The target was isoleucine–tRNA ligase from Firmicutes bacterium CAG:124, an enzyme that attaches isoleucine to its tRNA. The sequence used may represent just one domain. The binding site was mostly helical, a mix of greasy and charged side chains bordered by loop residues.

Target sequence: MNRPYADYALNDKAMEKWDTIIRLRDDVNAVLETARADKKIGKALEAHVSLHADDDAAAQALLSTIGVSLAEVFIVSDCNITTAEPAAESTVGKGSNFPGLTVEVSEANGAKCERCWMQSPKVGEDPNHPTLCPRCANVVSKLPQF

The starting design, a 66-residue minibinder: SIFLEDFTPEEKEEIFGSGDPLIHLFLRDMEELVAGIPSEEERRRIIRNLFRRFLRRRRRRRRRRQ

All structures and affinities here were computed, with no binding experiment behind them. The binder met the site mainly through its second and third helices. Each variant was made from the template, the best design up to that point, and compared with it.

## Position 22

Changing binder leucine 22 to serine sharply decreased predicted affinity. In the template, this second-helix leucine lay against the target's Ile22, Arg25 and Val73. With serine, the binder could not be placed reliably. A small, polar side chain probably left that largely greasy patch unfilled.

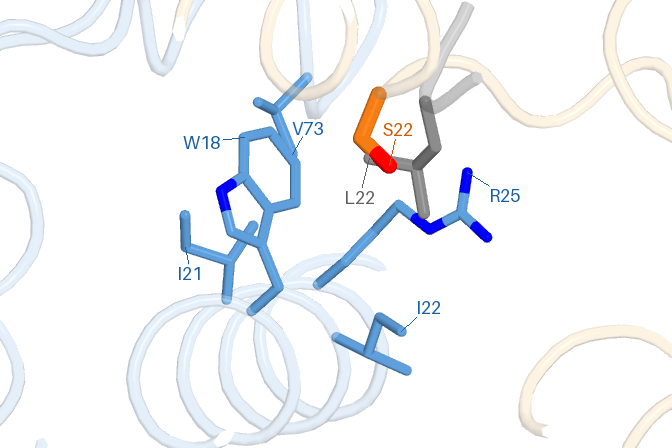
Leucine 22 to serine, overlaid on the template's pose, with the old side chain gray, the new one orange, and target Trp18, Ile22, Arg25 and Val73 blue. In every panel, a dashed line is a polar contact in that particular model; some don't hold up in repeat predictions, and the text doesn't count them.

## Position 33

Leucine 33 to alanine left predicted affinity about the same. The leucine, further along the second helix, had rested on target Leu10, which alanine only grazed. Contacts elsewhere shifted both ways, and this particular one seemed dispensable. The starting design remained the template.

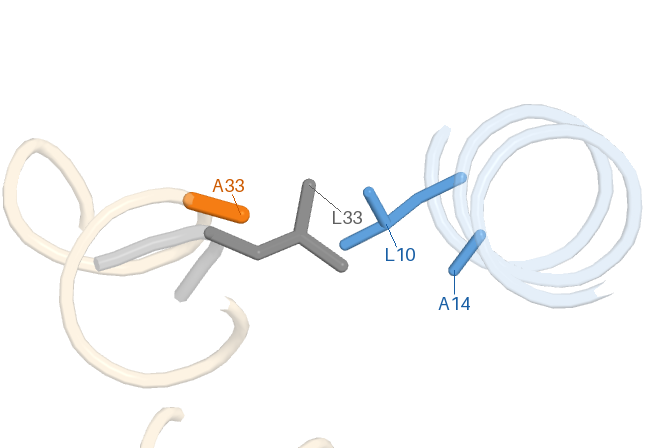
Leucine 33 to alanine, beside target Leu10 and Ala14.

## Positions 26 and 57

Phenylalanine 26 to tyrosine, together with arginine 57 to tyrosine, made little difference to predicted affinity. Binder Tyr26 held on to target Trp18 but lost Met15. On the third helix, Tyr57 traded the arginine's salt bridge with target Asp19 for a hydrogen bond, stayed against Met15 and reached Ile22. Both rings were accommodated, but neither was kept.

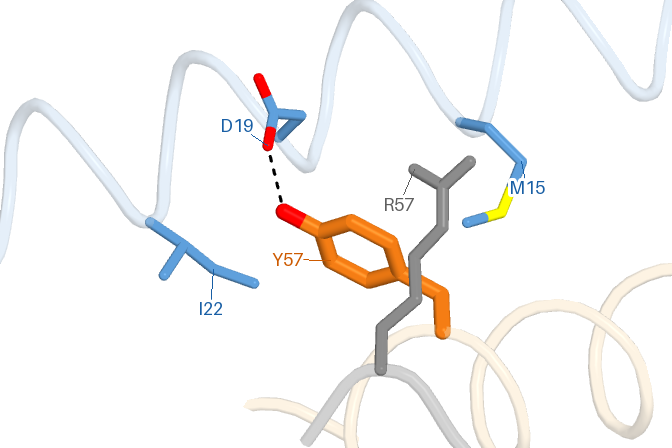
Arginine 57 to tyrosine, with target Met15, Asp19 and Ile22.

## Positions 26 and 54

Predicted affinity fell steeply with phenylalanine 26 to leucine and phenylalanine 54 to methionine. Both binder rings had pressed on target Trp18, with Phe26 also touching Met15 and Phe54 touching Ile22. No dependable pose emerged without them. The replacements were still hydrophobic, so the breadth and rigidity of a ring may have mattered at one or both positions.

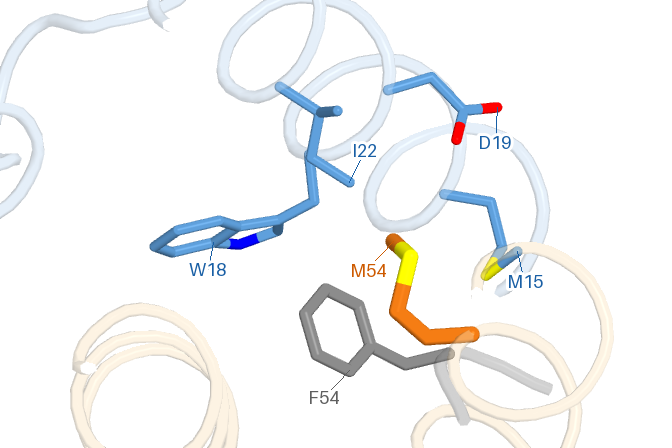
Phenylalanine 54 to methionine, near target Met15, Trp18 and Ile22.

## Position 53

Arginine 53 to leucine had essentially no effect on predicted affinity and was not retained. The third-helix arginine had formed a salt bridge with target Asp12 and leaned on Met15. Leucine gave up the bridge and touched Asn11 and Met15. Either the bridge contributed little or the new packing made up for it.

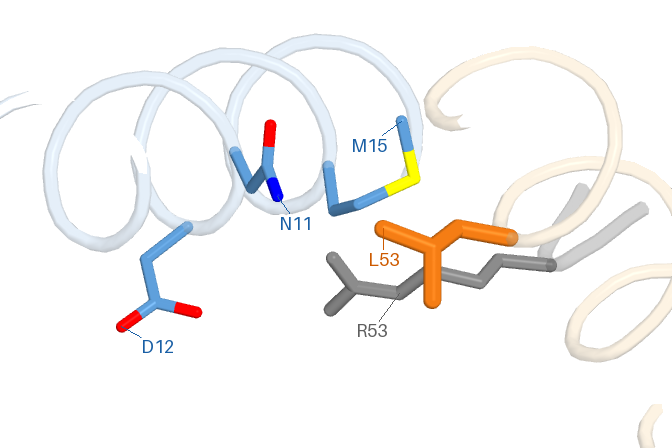
Arginine 53 to leucine, with target Asn11, Asp12 and Met15.

## Positions 42 and 50

Glutamate 42 to arginine, combined with leucine 50 to glycine, increased predicted affinity. Both positions lay in the third helix. Binder Glu42 had paired with target Arg3, whereas Arg42 formed a salt bridge with Asp7 and lay against Asn2. Leu50 had covered target Asn11 and Met15, which glycine hardly reached.

The new charge pair may have helped, or removing bulk may have let the helix settle differently. The pair could not separate those explanations. Both substitutions went into the new template.

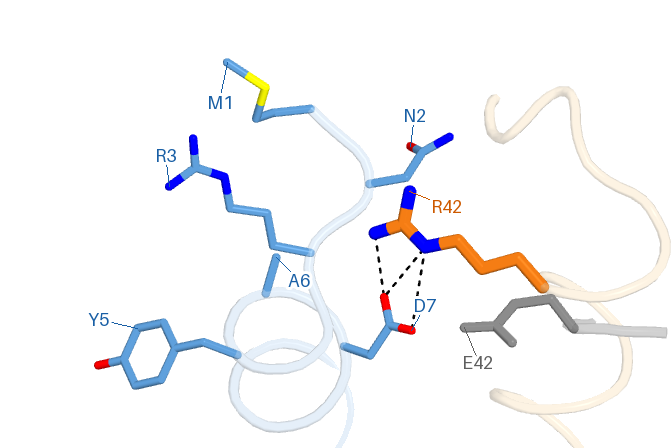
Glutamate 42 to arginine, near target Asn2, Arg3 and Asp7.

## Position 53 again

Predicted affinity held steady when arginine 53 was changed to lysine. Like arginine, lysine offered a positive tip to target Asp12 and a hydrocarbon stem to Met15, and it preserved both contacts. The template kept its arginine.

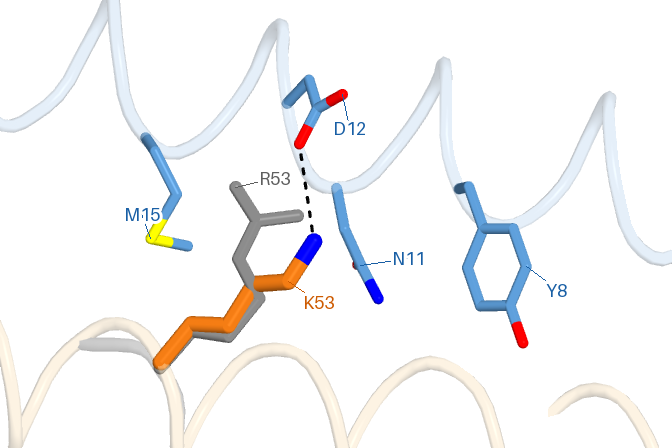
Arginine 53 to lysine, beside target Asp12 and Met15.

## Positions 26 and 53

Phenylalanine 26 to lysine with arginine 53 to alanine brought a large decrease in predicted affinity. The variant had no trustworthy pose. The substitutions removed the ring that had covered target Met15 and Trp18, along with the bridge to Asp12. Burying a charge is costly, which made binder Lys26 the likelier cause, although it was not tested alone.

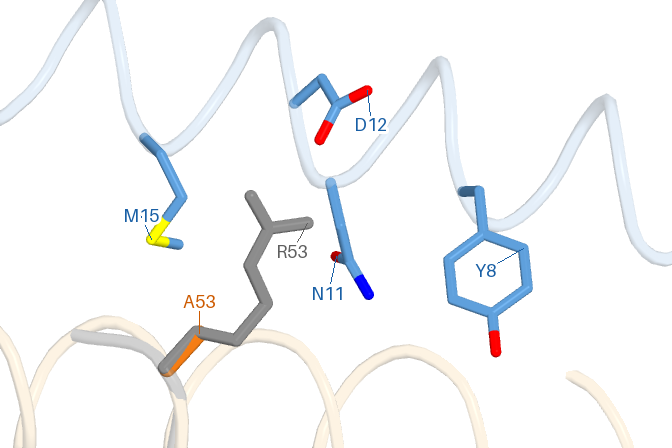
Arginine 53 to alanine, overlaid on the template's pose near target Asp12 and Met15.

## Positions 25 and 26

With leucine 25 to phenylalanine and phenylalanine 26 to lysine, predicted affinity dropped heavily. Binder Leu25 had fitted against target Trp18, Glu72 and Val73, next to Phe26 in the second helix. Again, the complex could not be modelled with confidence. Lys26 was common to this variant and the previous one, which strengthened the suspicion against it and left the effect of Phe25 unknown.

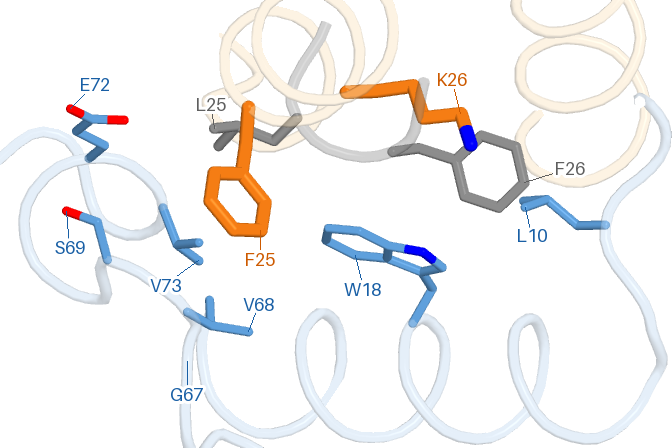
Leucine 25 to phenylalanine and phenylalanine 26 to lysine, near target Trp18, Glu72 and Val73.

## Position 32

Glutamate 32 to arginine left predicted affinity roughly where it was. Both side chains merely brushed target Gly67 from the second helix. With no close partner there, reversing the charge apparently mattered little, and the template stood.

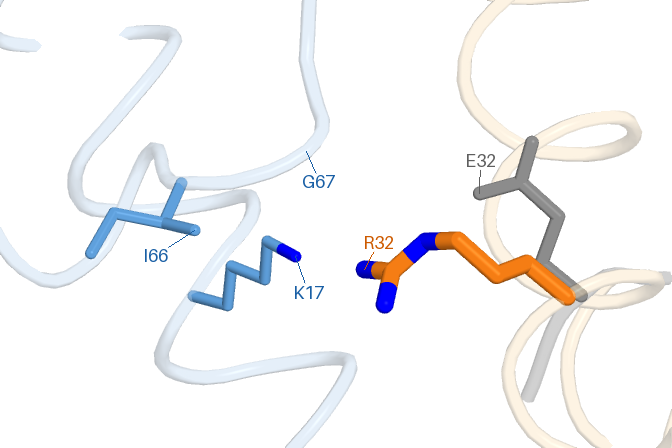
Glutamate 32 to arginine, near target Lys17, Ile66 and Gly67.

## Position 22 again

A large decrease in predicted affinity followed the substitution of leucine 22 to glutamate. The binder moved to a different pose, in which Glu22 formed a salt bridge with target Arg115. Target Arg25, beside the original leucine, might have looked like a partner for an acid. Yet glutamate and serine together suggested that this position needed hydrophobic bulk.

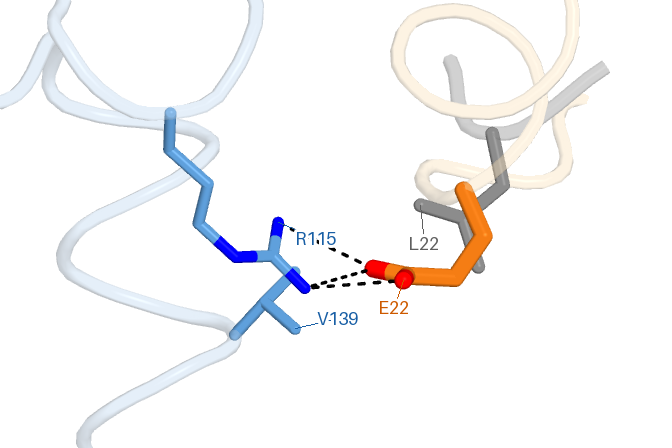
Leucine 22 to glutamate, with the old binder overlaid on the new pose, near target Arg115 and Val139.

## Positions 29 and 50

Aspartate 29 to phenylalanine, paired with glycine 50 to serine, decreased predicted affinity greatly. Binder Asp29, in the second helix, had made a salt bridge with target Lys17 and a hydrogen bond to Trp18. Phenylalanine rested against both residues and Ala14, but could make neither polar interaction. Ser50 gained a hydrogen bond to target Asn11. Losing the aspartate's well-matched partners was a plausible cause, though a cost from serine could not be excluded.

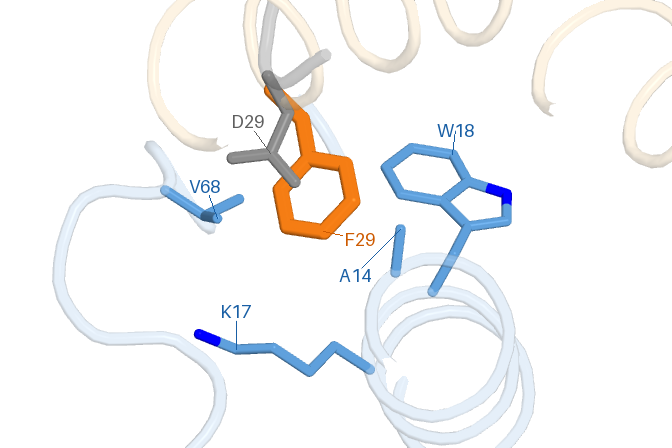
Aspartate 29 to phenylalanine, with target Ala14, Lys17 and Trp18.

## Positions 42 and 53

Predicted affinity decreased with arginine 42 to leucine and arginine 53 to alanine. Binder Leu42 scarcely reached target Asp7, and Ala53 kept contact with Met15 but could not pair with Asp12. Both salt bridges were therefore gone. Leucine at 53 had been tolerated in the starting design, which hinted that position 42 mattered more, but alanine also removed more bulk.

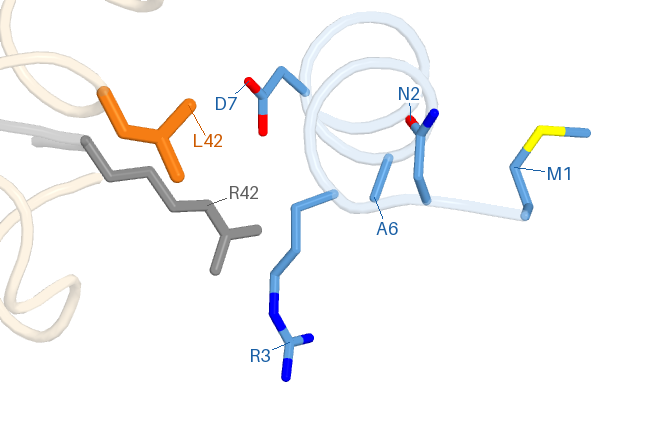
Arginine 42 to leucine, near target Asn2, Arg3 and Asp7.

## Position 32 again

Glutamate 32 to tyrosine produced no appreciable change in predicted affinity. The glutamate had only skimmed target Gly67, and tyrosine found no lasting contact. Acid, base and aromatic ring had now performed alike, as expected at the edge of an interface. Glutamate stayed.

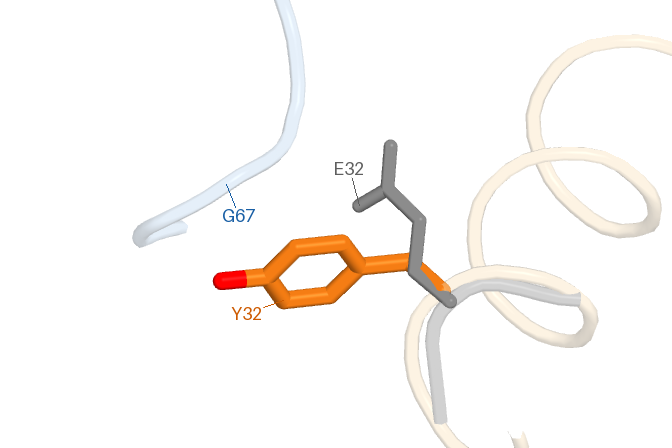
Glutamate 32 to tyrosine, with target Gly67.

## Positions 54 and 65

Phenylalanine 54 to tyrosine and arginine 65 to glutamate together left predicted affinity much the same. Binder Tyr54 preserved the ring's contact with target Trp18 and added Met15. In the binder's tail, Glu65 lost the arginine's bridge to target Asp26, and the bridge from binder Asp20 to target Arg25 also disappeared. Those bridges seemed expendable, unless the tyrosine compensated. Neither substitution was carried forward.

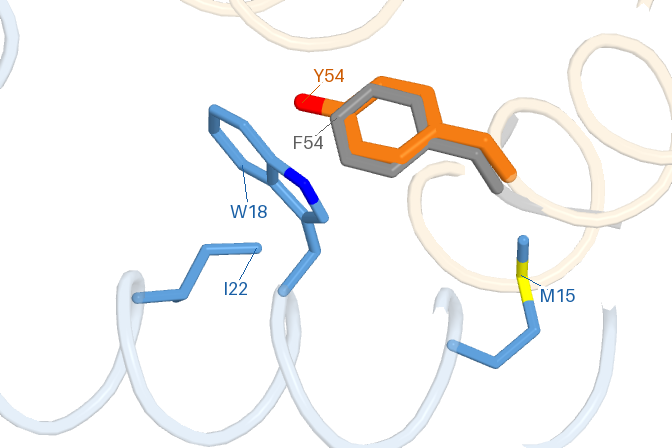
Phenylalanine 54 to tyrosine, beside target Met15, Trp18 and Ile22.

## Positions 54 and 65 again

Phenylalanine 54 to glutamate with arginine 65 to phenylalanine sent predicted affinity far down. No reliable pose was found. Binder Phe54 had lain against target Trp18, and Arg65 had paired with Asp26. Because the previous variant had tolerated losing that bridge, the likelier explanation was the exchange of an aromatic ring for a charge beside the tryptophan.

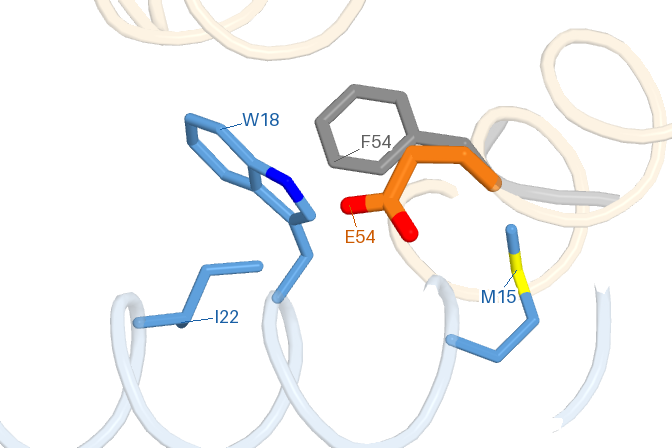
Phenylalanine 54 to glutamate, overlaid on the template's pose near target Met15, Trp18 and Ile22.

## Position 57

Arginine 57 to leucine increased predicted affinity. The arginine had touched target Met15 and formed a salt bridge with Asp19. Leucine instead lay against Asp19 and Ile22, while binder Arg61 gained contact with target Arg23. In the resulting model, Arg61 also paired with Asp19, so that acid still had a partner.

A compact hydrophobic side chain may have suited the surface beside Ile22. Tyrosine had reached it too without a gain, but it was bulkier and came with another substitution on an earlier template. Leu57 was kept.

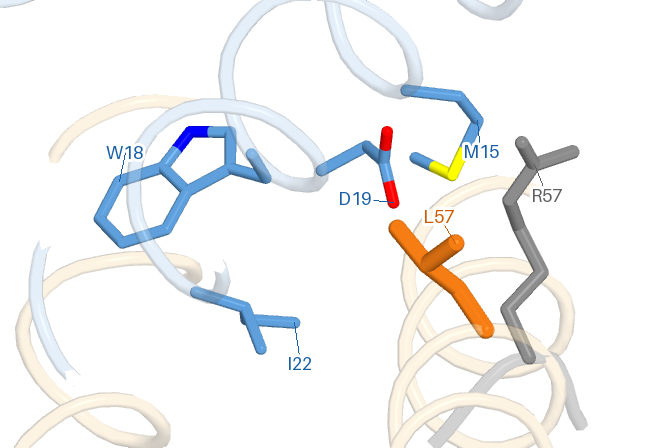
Arginine 57 to leucine, with target Met15, Asp19 and Ile22.

## What the predictions favored

That last variant was the best overall. It carried glutamate 42 to arginine, leucine 50 to glycine and arginine 57 to leucine. Its interface was modelled with confidence, and its predicted affinity was far higher than that of the starting design.

Final sequence: SIFLEDFTPEEKEEIFGSGDPLIHLFLRDMEELVAGIPSEERRRRIIRNGFRRFLRLRRRRRRRRQ

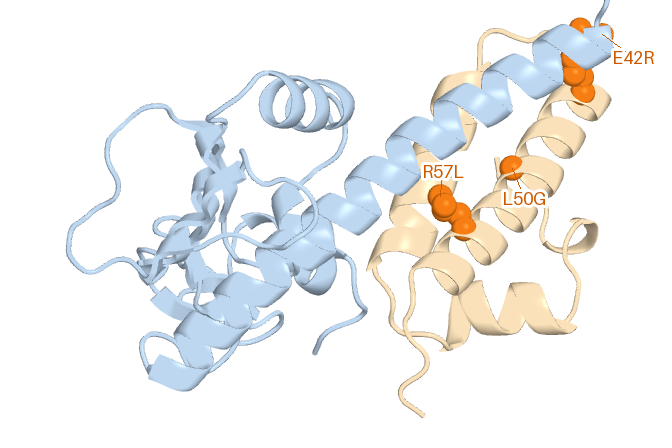
The final complex, with the target pale blue, the binder pale orange and the side chains that differ from the start shown as orange spheres.

The predictions favored a hydrophobic core around target Trp18, extending to Met15, Ile22 and Val73. The binder supplied it with leucines at 22 and 25, aromatic rings at 26 and 54, and leucine at 57. Tyrosine was tolerated at either aromatic position. Only the effects at 22 and 57 were isolated by single substitutions.

Around that core, the favored design matched the target's polar groups. Binder Asp29 met target Lys17 and Trp18, binder Arg28 met target Glu72, and binder Arg42, introduced alongside Gly50, met target Asp7. Binder positions 32, 33 and 65 appeared permissive, and 53 accepted arginine, lysine or leucine.

The predictions argued against a polar residue at binder position 22, a charge at 26 or 54, and removing both aromatic rings at once. Variants that gave up Asp29, or Arg42 and Arg53 together, also fared worse. A salt bridge was not always worth keeping, however: at position 57, the models preferred leucine against the target's hydrophobic surface.